Side-chain changes in a minibinder against an HPt domain-containing protein

Target, an HPt domain-containing protein from Opisthokonta: MPASEDKSDDGPLSTTDFGDAIDSVTFGQILEMDDSEDDREFSQSIVFGFFEQAEETFESMDSALEEKDLEKLSQLGHFLKGSSATLGLVKVRDSCEKIQRYGKKENEDGTPEKDEELCLERITETLKALKMEYEDAEKVLKKFYNTTDA

Starting minibinder, 93 residues: SYFIREMARLARRGRDASGEEAVRLFQEARRRIIKRMKELLNSTDPADRFESTVLKMALFVILYYLMLIEAGFDDQKLLQEFKESVVSILENA

Modelled complex:
């Protein structure tokens, strides 16, 4: 199977190239919910709703870090992992899973990590990466929807 | 709203079902919710905007649940938690 991304100038539904930030097969399933390629209001509503949700979640993660609240950080990571996965934001999803695991006091592989300060340090680093990955995906998606005049 | 109450009933049936029956019920909920959200998409009525927000939250959980099923995920306790989350979202609206 091809390893990278769709390649074609056939049209947005079948072959939009989102680079490595967004799994085009997964996101394509969201686009198929639209009435047509010329009417993407529905998927845009879903995607822009996700942007609002994600930004609120980042603020909550920042607050939970200040409070050293690992359980809350795990819950927030789990929540955002689900919605990012359904949209195909694979890097965002993977970073959210790391935050979820570190908040459960686990290493990346799920084995226990008792050092809570190390867990917090790892979440801090991962949250920085997560925000960068999110910004990359947000730019790609906003550019995609700007071409539909929505 | 009447539609949310109908979806809550459907989600409760899905929560209480198992295996292929639960999947079928949540696939039906997905289909009906998408259709309803499209009907509400351009409404400016505050009640419609609220309904759309509730349905969007439920839809994300349903989509993730179905994605996990398709990937072969079989942690039944966690899958049941997703089902219950859908019910809670729809019932507490």
């Amino acid at each position: 199977m091809p390893a990278s991304e769709d390649k074609s100038d056939d049209g947005p539904l079948s072959t939009t190239d989102f680079g490595d930030a967004i799994d085009s097969v997964t996101f394509g399933q969201i686009l198929e919910m639209d009435d047509s390629e010329d009417d993407r209001e529905f998927s845009q509503s879903i995607v822009f709703g996700f942007f609002e949700q994600a930004e609120e979640t980042f603020e909550s993660m920042d607050s939970a870090l200040e409070e050293k609240d690992l359980e809350k950080l795990s819950q927030l990571g789990h929540f955002l992992k689900g919605s990012s996965a359904t949209l195909g934001l694979v890097k965002v999803r993977d970073s959210c899973e790391k935050i979820q695991r570190y908040g459960k006091k686990e290493n990346e592989d799920g084995t226990p990590e008792k050092d809570e300060e190390l867990c917090l340090e790892r979440i801090t680093e991962t949250l920085k990466a997560l925000k960068m990955e999110y910004e990359d995906a947000e730019k790609v998606l906003k550019k995609f929807y700007n071409t539909t005049d929505a | 709203s009447y539609f949310i109450r109908e979806m809550a009933r459907l989600a409760r049936r899905g929560r209480d079902a198992s295996g292929e029956e639960a999947v079928r019920l949540f696939q039906e909920a997905r289909r009906r919710i998408i259709k309803r959200m499209k009907e509400l998409l351009n409404s400016t009525d505050p009640a419609d905007r609220f309904e759309s927000t509730v349905l969007k939250m439920a839809l994300f959980v349903i989509l993730y649940y179905l994605m996990l099923i398709e990937a072969g995920f079989d942690d039944q306790k966690l899958l049941q938690e997703f089902k219950e989350s859908v019910v809670s979202i729809l019932e507490n609206a």

The site is mostly helical. Binder helix 2 lies against target M33, E41 and F42 and reaches the loop residue D35. Binder helix 3 covers target I46 and a stretch from G82 to L87. All structures and binding outcomes here are predictions, with no measured affinities behind them. Each variant is made from the baseline, the best design so far, and compared with it.

1. Y64T ranks worse. The binder's tyrosine lies across target G82, A85 and T86, whereas threonine only grazes T86. These small target residues probably leave a shallow surface that suits a broad ring.

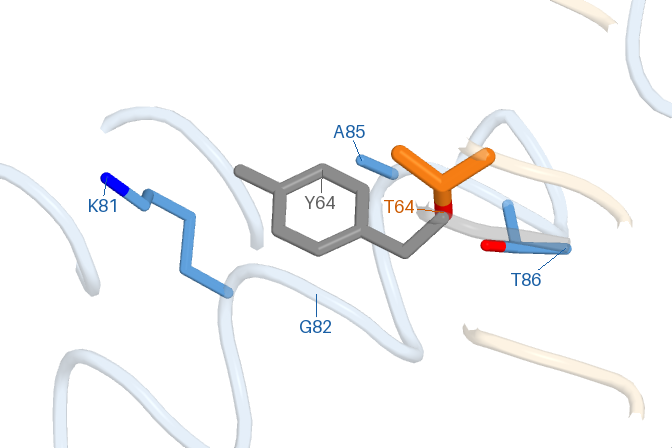
Y64T beside target G82, A85 and T86, with the old side chain gray, the new one orange and target residues blue. Each close-up shows one of several predicted models, with close polar atoms joined by dashes; the description keeps to bonds found in a majority of the models.

2. I34W/M37A is predicted to impair binding severely. In the baseline, both binder residues rest on target F42, and I34 also meets target M33. The variant cannot be placed reliably. Crowding by tryptophan or loss of methionine packing could be responsible.

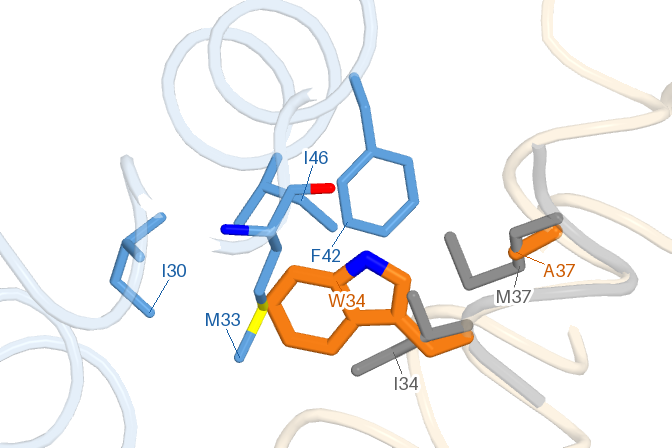
I34W/M37A overlaid on the baseline pose, near target I30, M33, F42 and I46.

3. I34A ranks far worse. Alanine keeps the contact with target F42 but no longer reaches M33. The penalty may reflect the overall loss of hydrophobic bulk more than that particular contact.

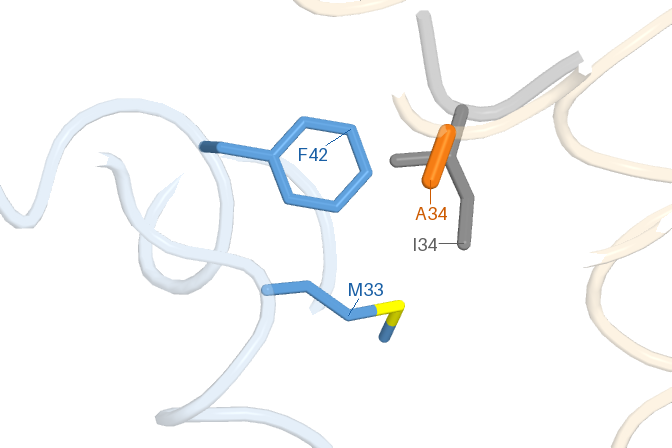
I34A with target M33 and F42.

4. L41Y also falls far down the ranking. The binder's leucine sits against target E41, and with tyrosine no dependable binding arrangement emerges. A rigid aromatic ring may fit poorly here.

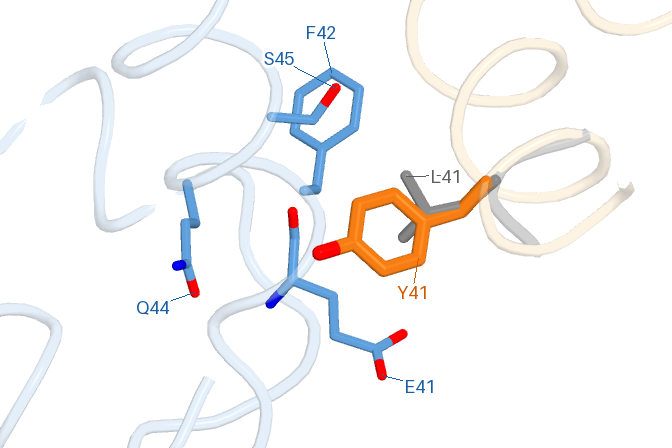
L41Y overlaid on the baseline pose, near target E41, F42, Q44 and S45.

5. F60K/L63N is predicted to weaken binding greatly. Binder F60 normally nestles among target I46, S83 and L87, while L63 meets target M33 and T86. The variant's placement is uncertain. Burying a charge and an amide against this largely nonpolar surface is probably costly, though their effects cannot be separated.

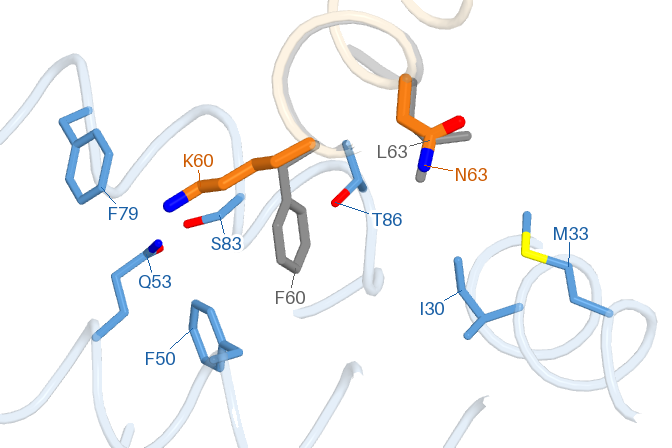
F60K/L63N overlaid on the baseline pose, near target M33, F50, S83 and T86.

6. I34V/F60I ranks about level, so the baseline stays. Valine retains target F42 but loses M33, and isoleucine at 60 retains only target S83. Since alanine at 34 also loses M33 and fares much worse, valine's extra branched bulk may be what matters.

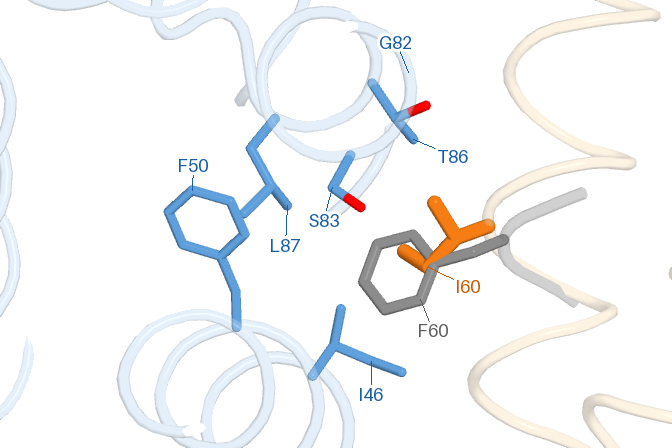
F60I among target I46, F50, S83 and L87.

7. K38G/F82G ranks far worse. Binder K38 forms a salt bridge with target D35, hydrogen-bonds to the M33 backbone and leans on F42, while binder F82 only brushes target H78. The variant has no trustworthy pose. Glycine removes both side chains and may also loosen the helices.

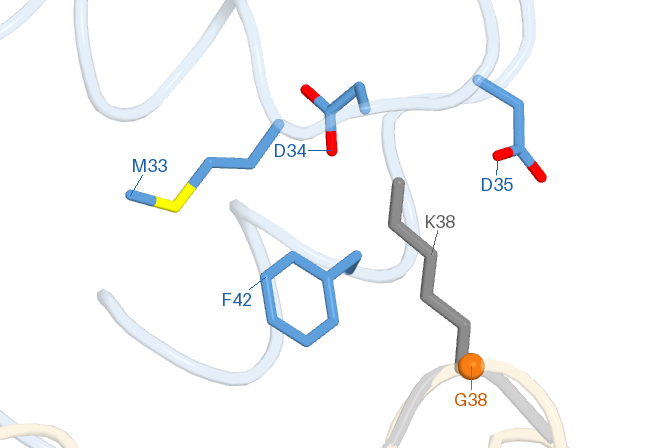
K38G overlaid on the baseline pose, near target M33, D34, D35 and F42.

8. K38A alone is predicted to impair binding sharply, again leaving the placement unresolved. Alanine suits a helix, so the likely cause is the missing lysine, whose long stem and charged tip match target F42 and D35 respectively.

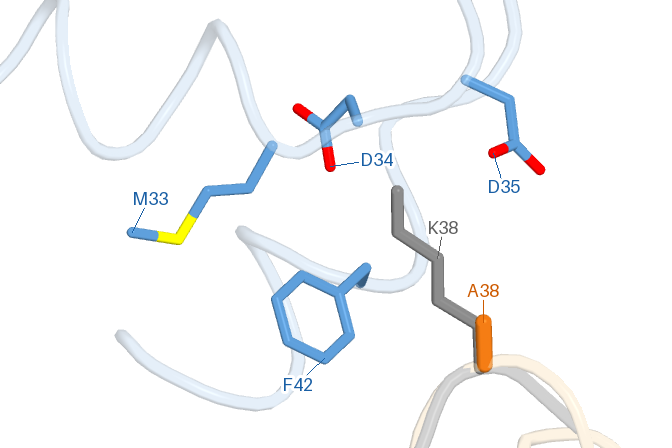
K38A overlaid on the baseline pose, near target M33, D35 and F42.

9. K56N ranks far better and becomes the baseline. Lysine skims target S45, I46 and G49, and asparagine adds only faint contact with F50 and Q53. Elsewhere, binder M37 gains packing against target I46, binder F60 against target F50 and binder F82 against target H78, although binder N42 loses its hydrogen bond to target E41. A shorter, neutral residue may let the surrounding surfaces settle together.

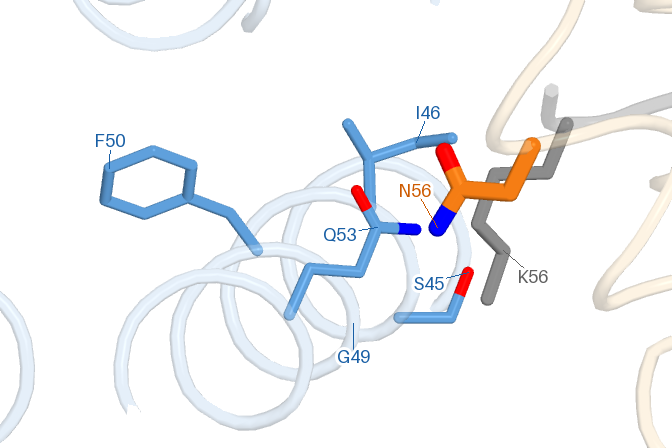
K56N facing target S45, I46, G49, F50 and Q53.

10. F60A/L78E leaves predicted binding essentially unchanged and is not kept. Alanine gives up target I46, F50 and L87, holding only S83. Binder position 78 trades a glancing contact with target H78 for a salt bridge to K81. That gain may offset the lost packing, but neither change is tested alone.

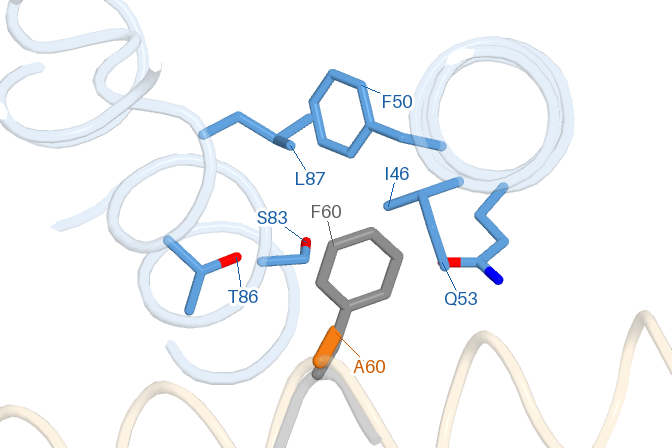
F60A with target I46, F50, S83 and L87.

11. M57H/Y64H ranks worse. Binder position 57 goes from grazing target Q53 to resting on F79, and H64 keeps tyrosine's contacts with target G82, A85 and T86. Binder F82 loses its packing with target H78. That loss or the histidines' polarity could contribute, but the contacts give no clear answer.

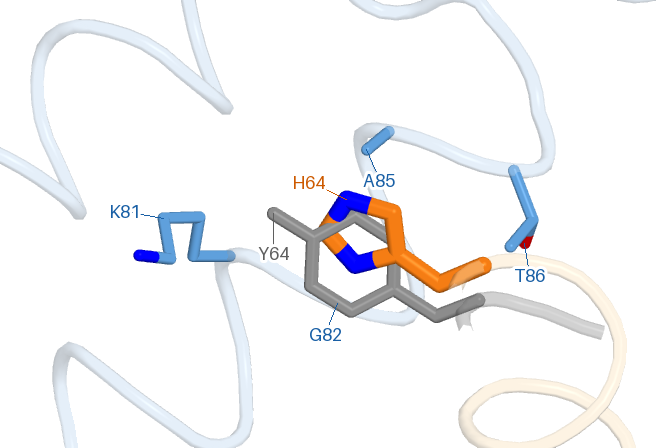
Y64H over target K81, G82, A85 and T86.

12. K38V/M57Y brings a large drop in predicted binding. Tyrosine gains packing against target Q53 and F79. Valine still meets target F42 but loses the D35 salt bridge and the bond to the M33 backbone. Given K38A, those polar losses are the likelier cause.

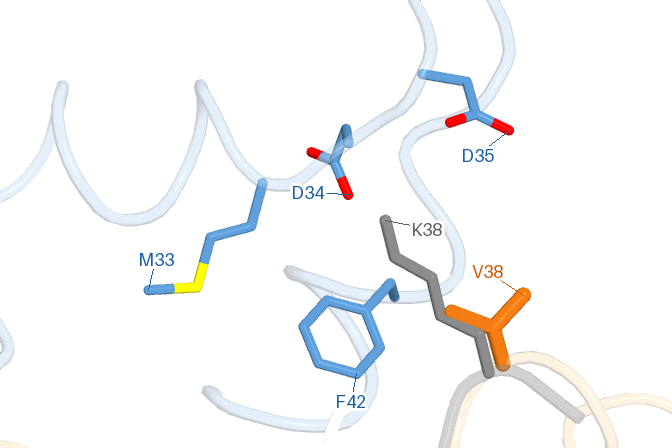
K38V beside target M33, D34, D35 and F42.

13. N42H/F82W is predicted to improve binding, and both changes join K56N in the baseline. In the binder's loop, histidine hydrogen-bonds to target E41, which asparagine was only brushing. On helix 4, tryptophan extends phenylalanine's packing from target H78 to K81 and G82, and binder S85 gains a hydrogen bond to target H78. Either change, or both, could supply the benefit.

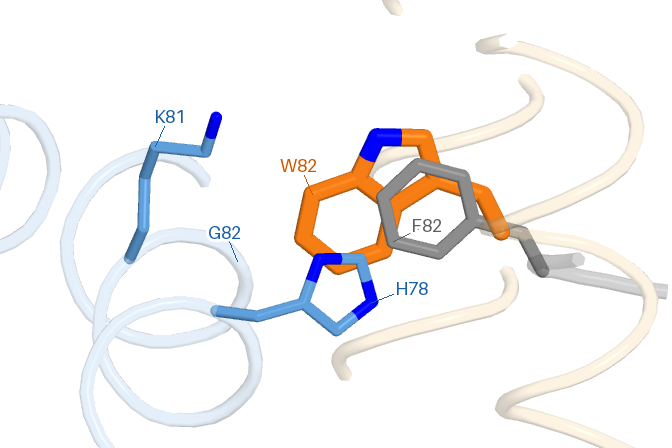
Binder F82W with target H78, K81 and G82.

14. K38N/F60Y ranks far below the baseline. Tyrosine keeps phenylalanine's packing, hydrogen-bonds to the target I46 backbone and adds contacts with target T86. Asparagine at 38 keeps only target F42. It lacks lysine's reach and charge, a loss that the gains at 60 apparently cannot repay.

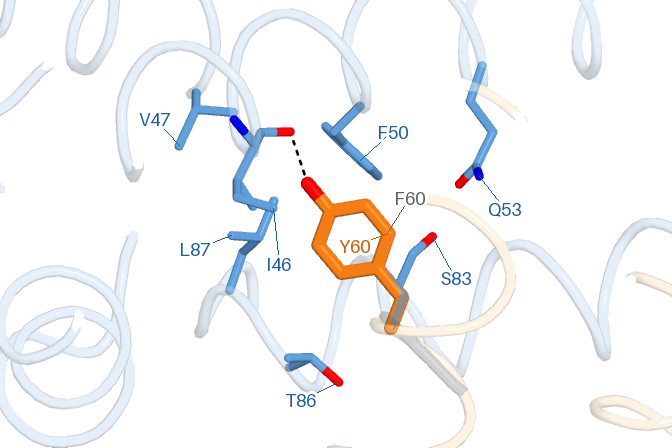
F60Y among target I46, F50, S83, T86 and L87.

15. I34V on its own makes no clear difference to the ranking, and isoleucine stays. Valine again holds target F42 and releases M33, supporting the idea that a medium-sized hydrophobic side chain is enough.

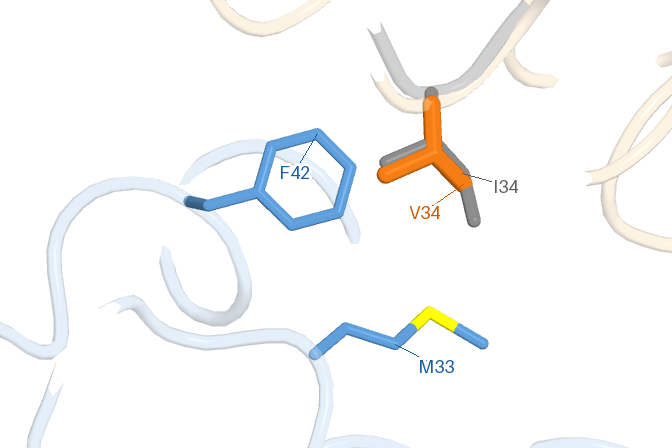
I34V next to target M33 and F42.

16. L41F/M67I is predicted to impair binding heavily. Phenylalanine keeps target E41 and adds S45, while isoleucine replaces methionine's packing against target T86 with slight contact to Q29 and T86. The result echoes L41Y, but the shorter reach at 67 may also matter.

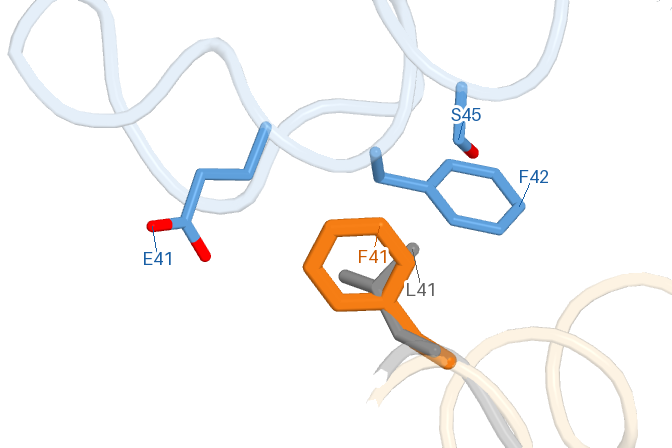
Binder L41F with target E41, F42 and S45.

The best design is variant 13, which carries N42H/K56N/F82W and ranks far better than the start. Its interface is confidently predicted. In the final model, binder N56 also rests against target I46 and hydrogen-bonds to its backbone, and binder M57 meets target Q53.

Final sequence: SYFIREMARLARRGRDASGEEAVRLFQEARRRIIKRMKELLHSTDPADRFESTVLNMALFVILYYLMLIEAGFDDQKLLQEWKESVVSILENA

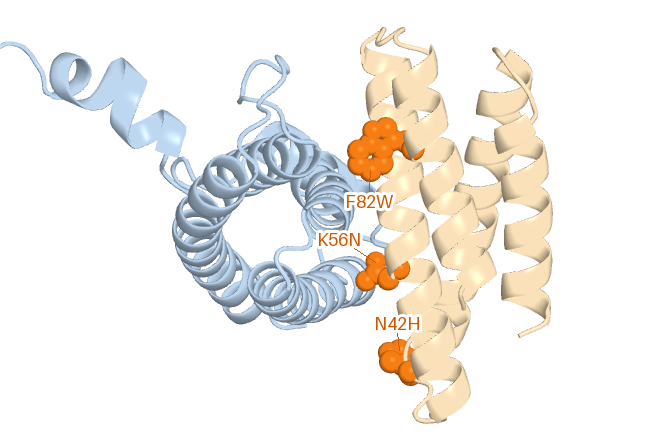
The final complex, with the target pale blue, the binder pale orange and the side chains changed by N42H/K56N/F82W as orange spheres.

The predictions favor a binder anchored by lysine at 38, which engages target D35, F42 and the M33 backbone together. Around it, they favor isoleucine or valine at binder position 34, with M37 and L41 retained. On helix 3, they prefer a short, neutral asparagine at 56 and tyrosine at 64, with L63 and M67 kept against target T86. Binder F60 fills the hydrophobic patch around target I46, although smaller nonpolar residues are tolerated in the pairs tried. Histidine at 42 and tryptophan at 82 are favored as a pair, reaching target E41 and the surface from H78 to G82.

The predictions argue against replacing binder K38, shrinking 34 to alanine or 64 to threonine, and placing an aromatic ring at 41 or lysine at 56. The combination of a charge at 60 and a polar residue at 63 is also best avoided.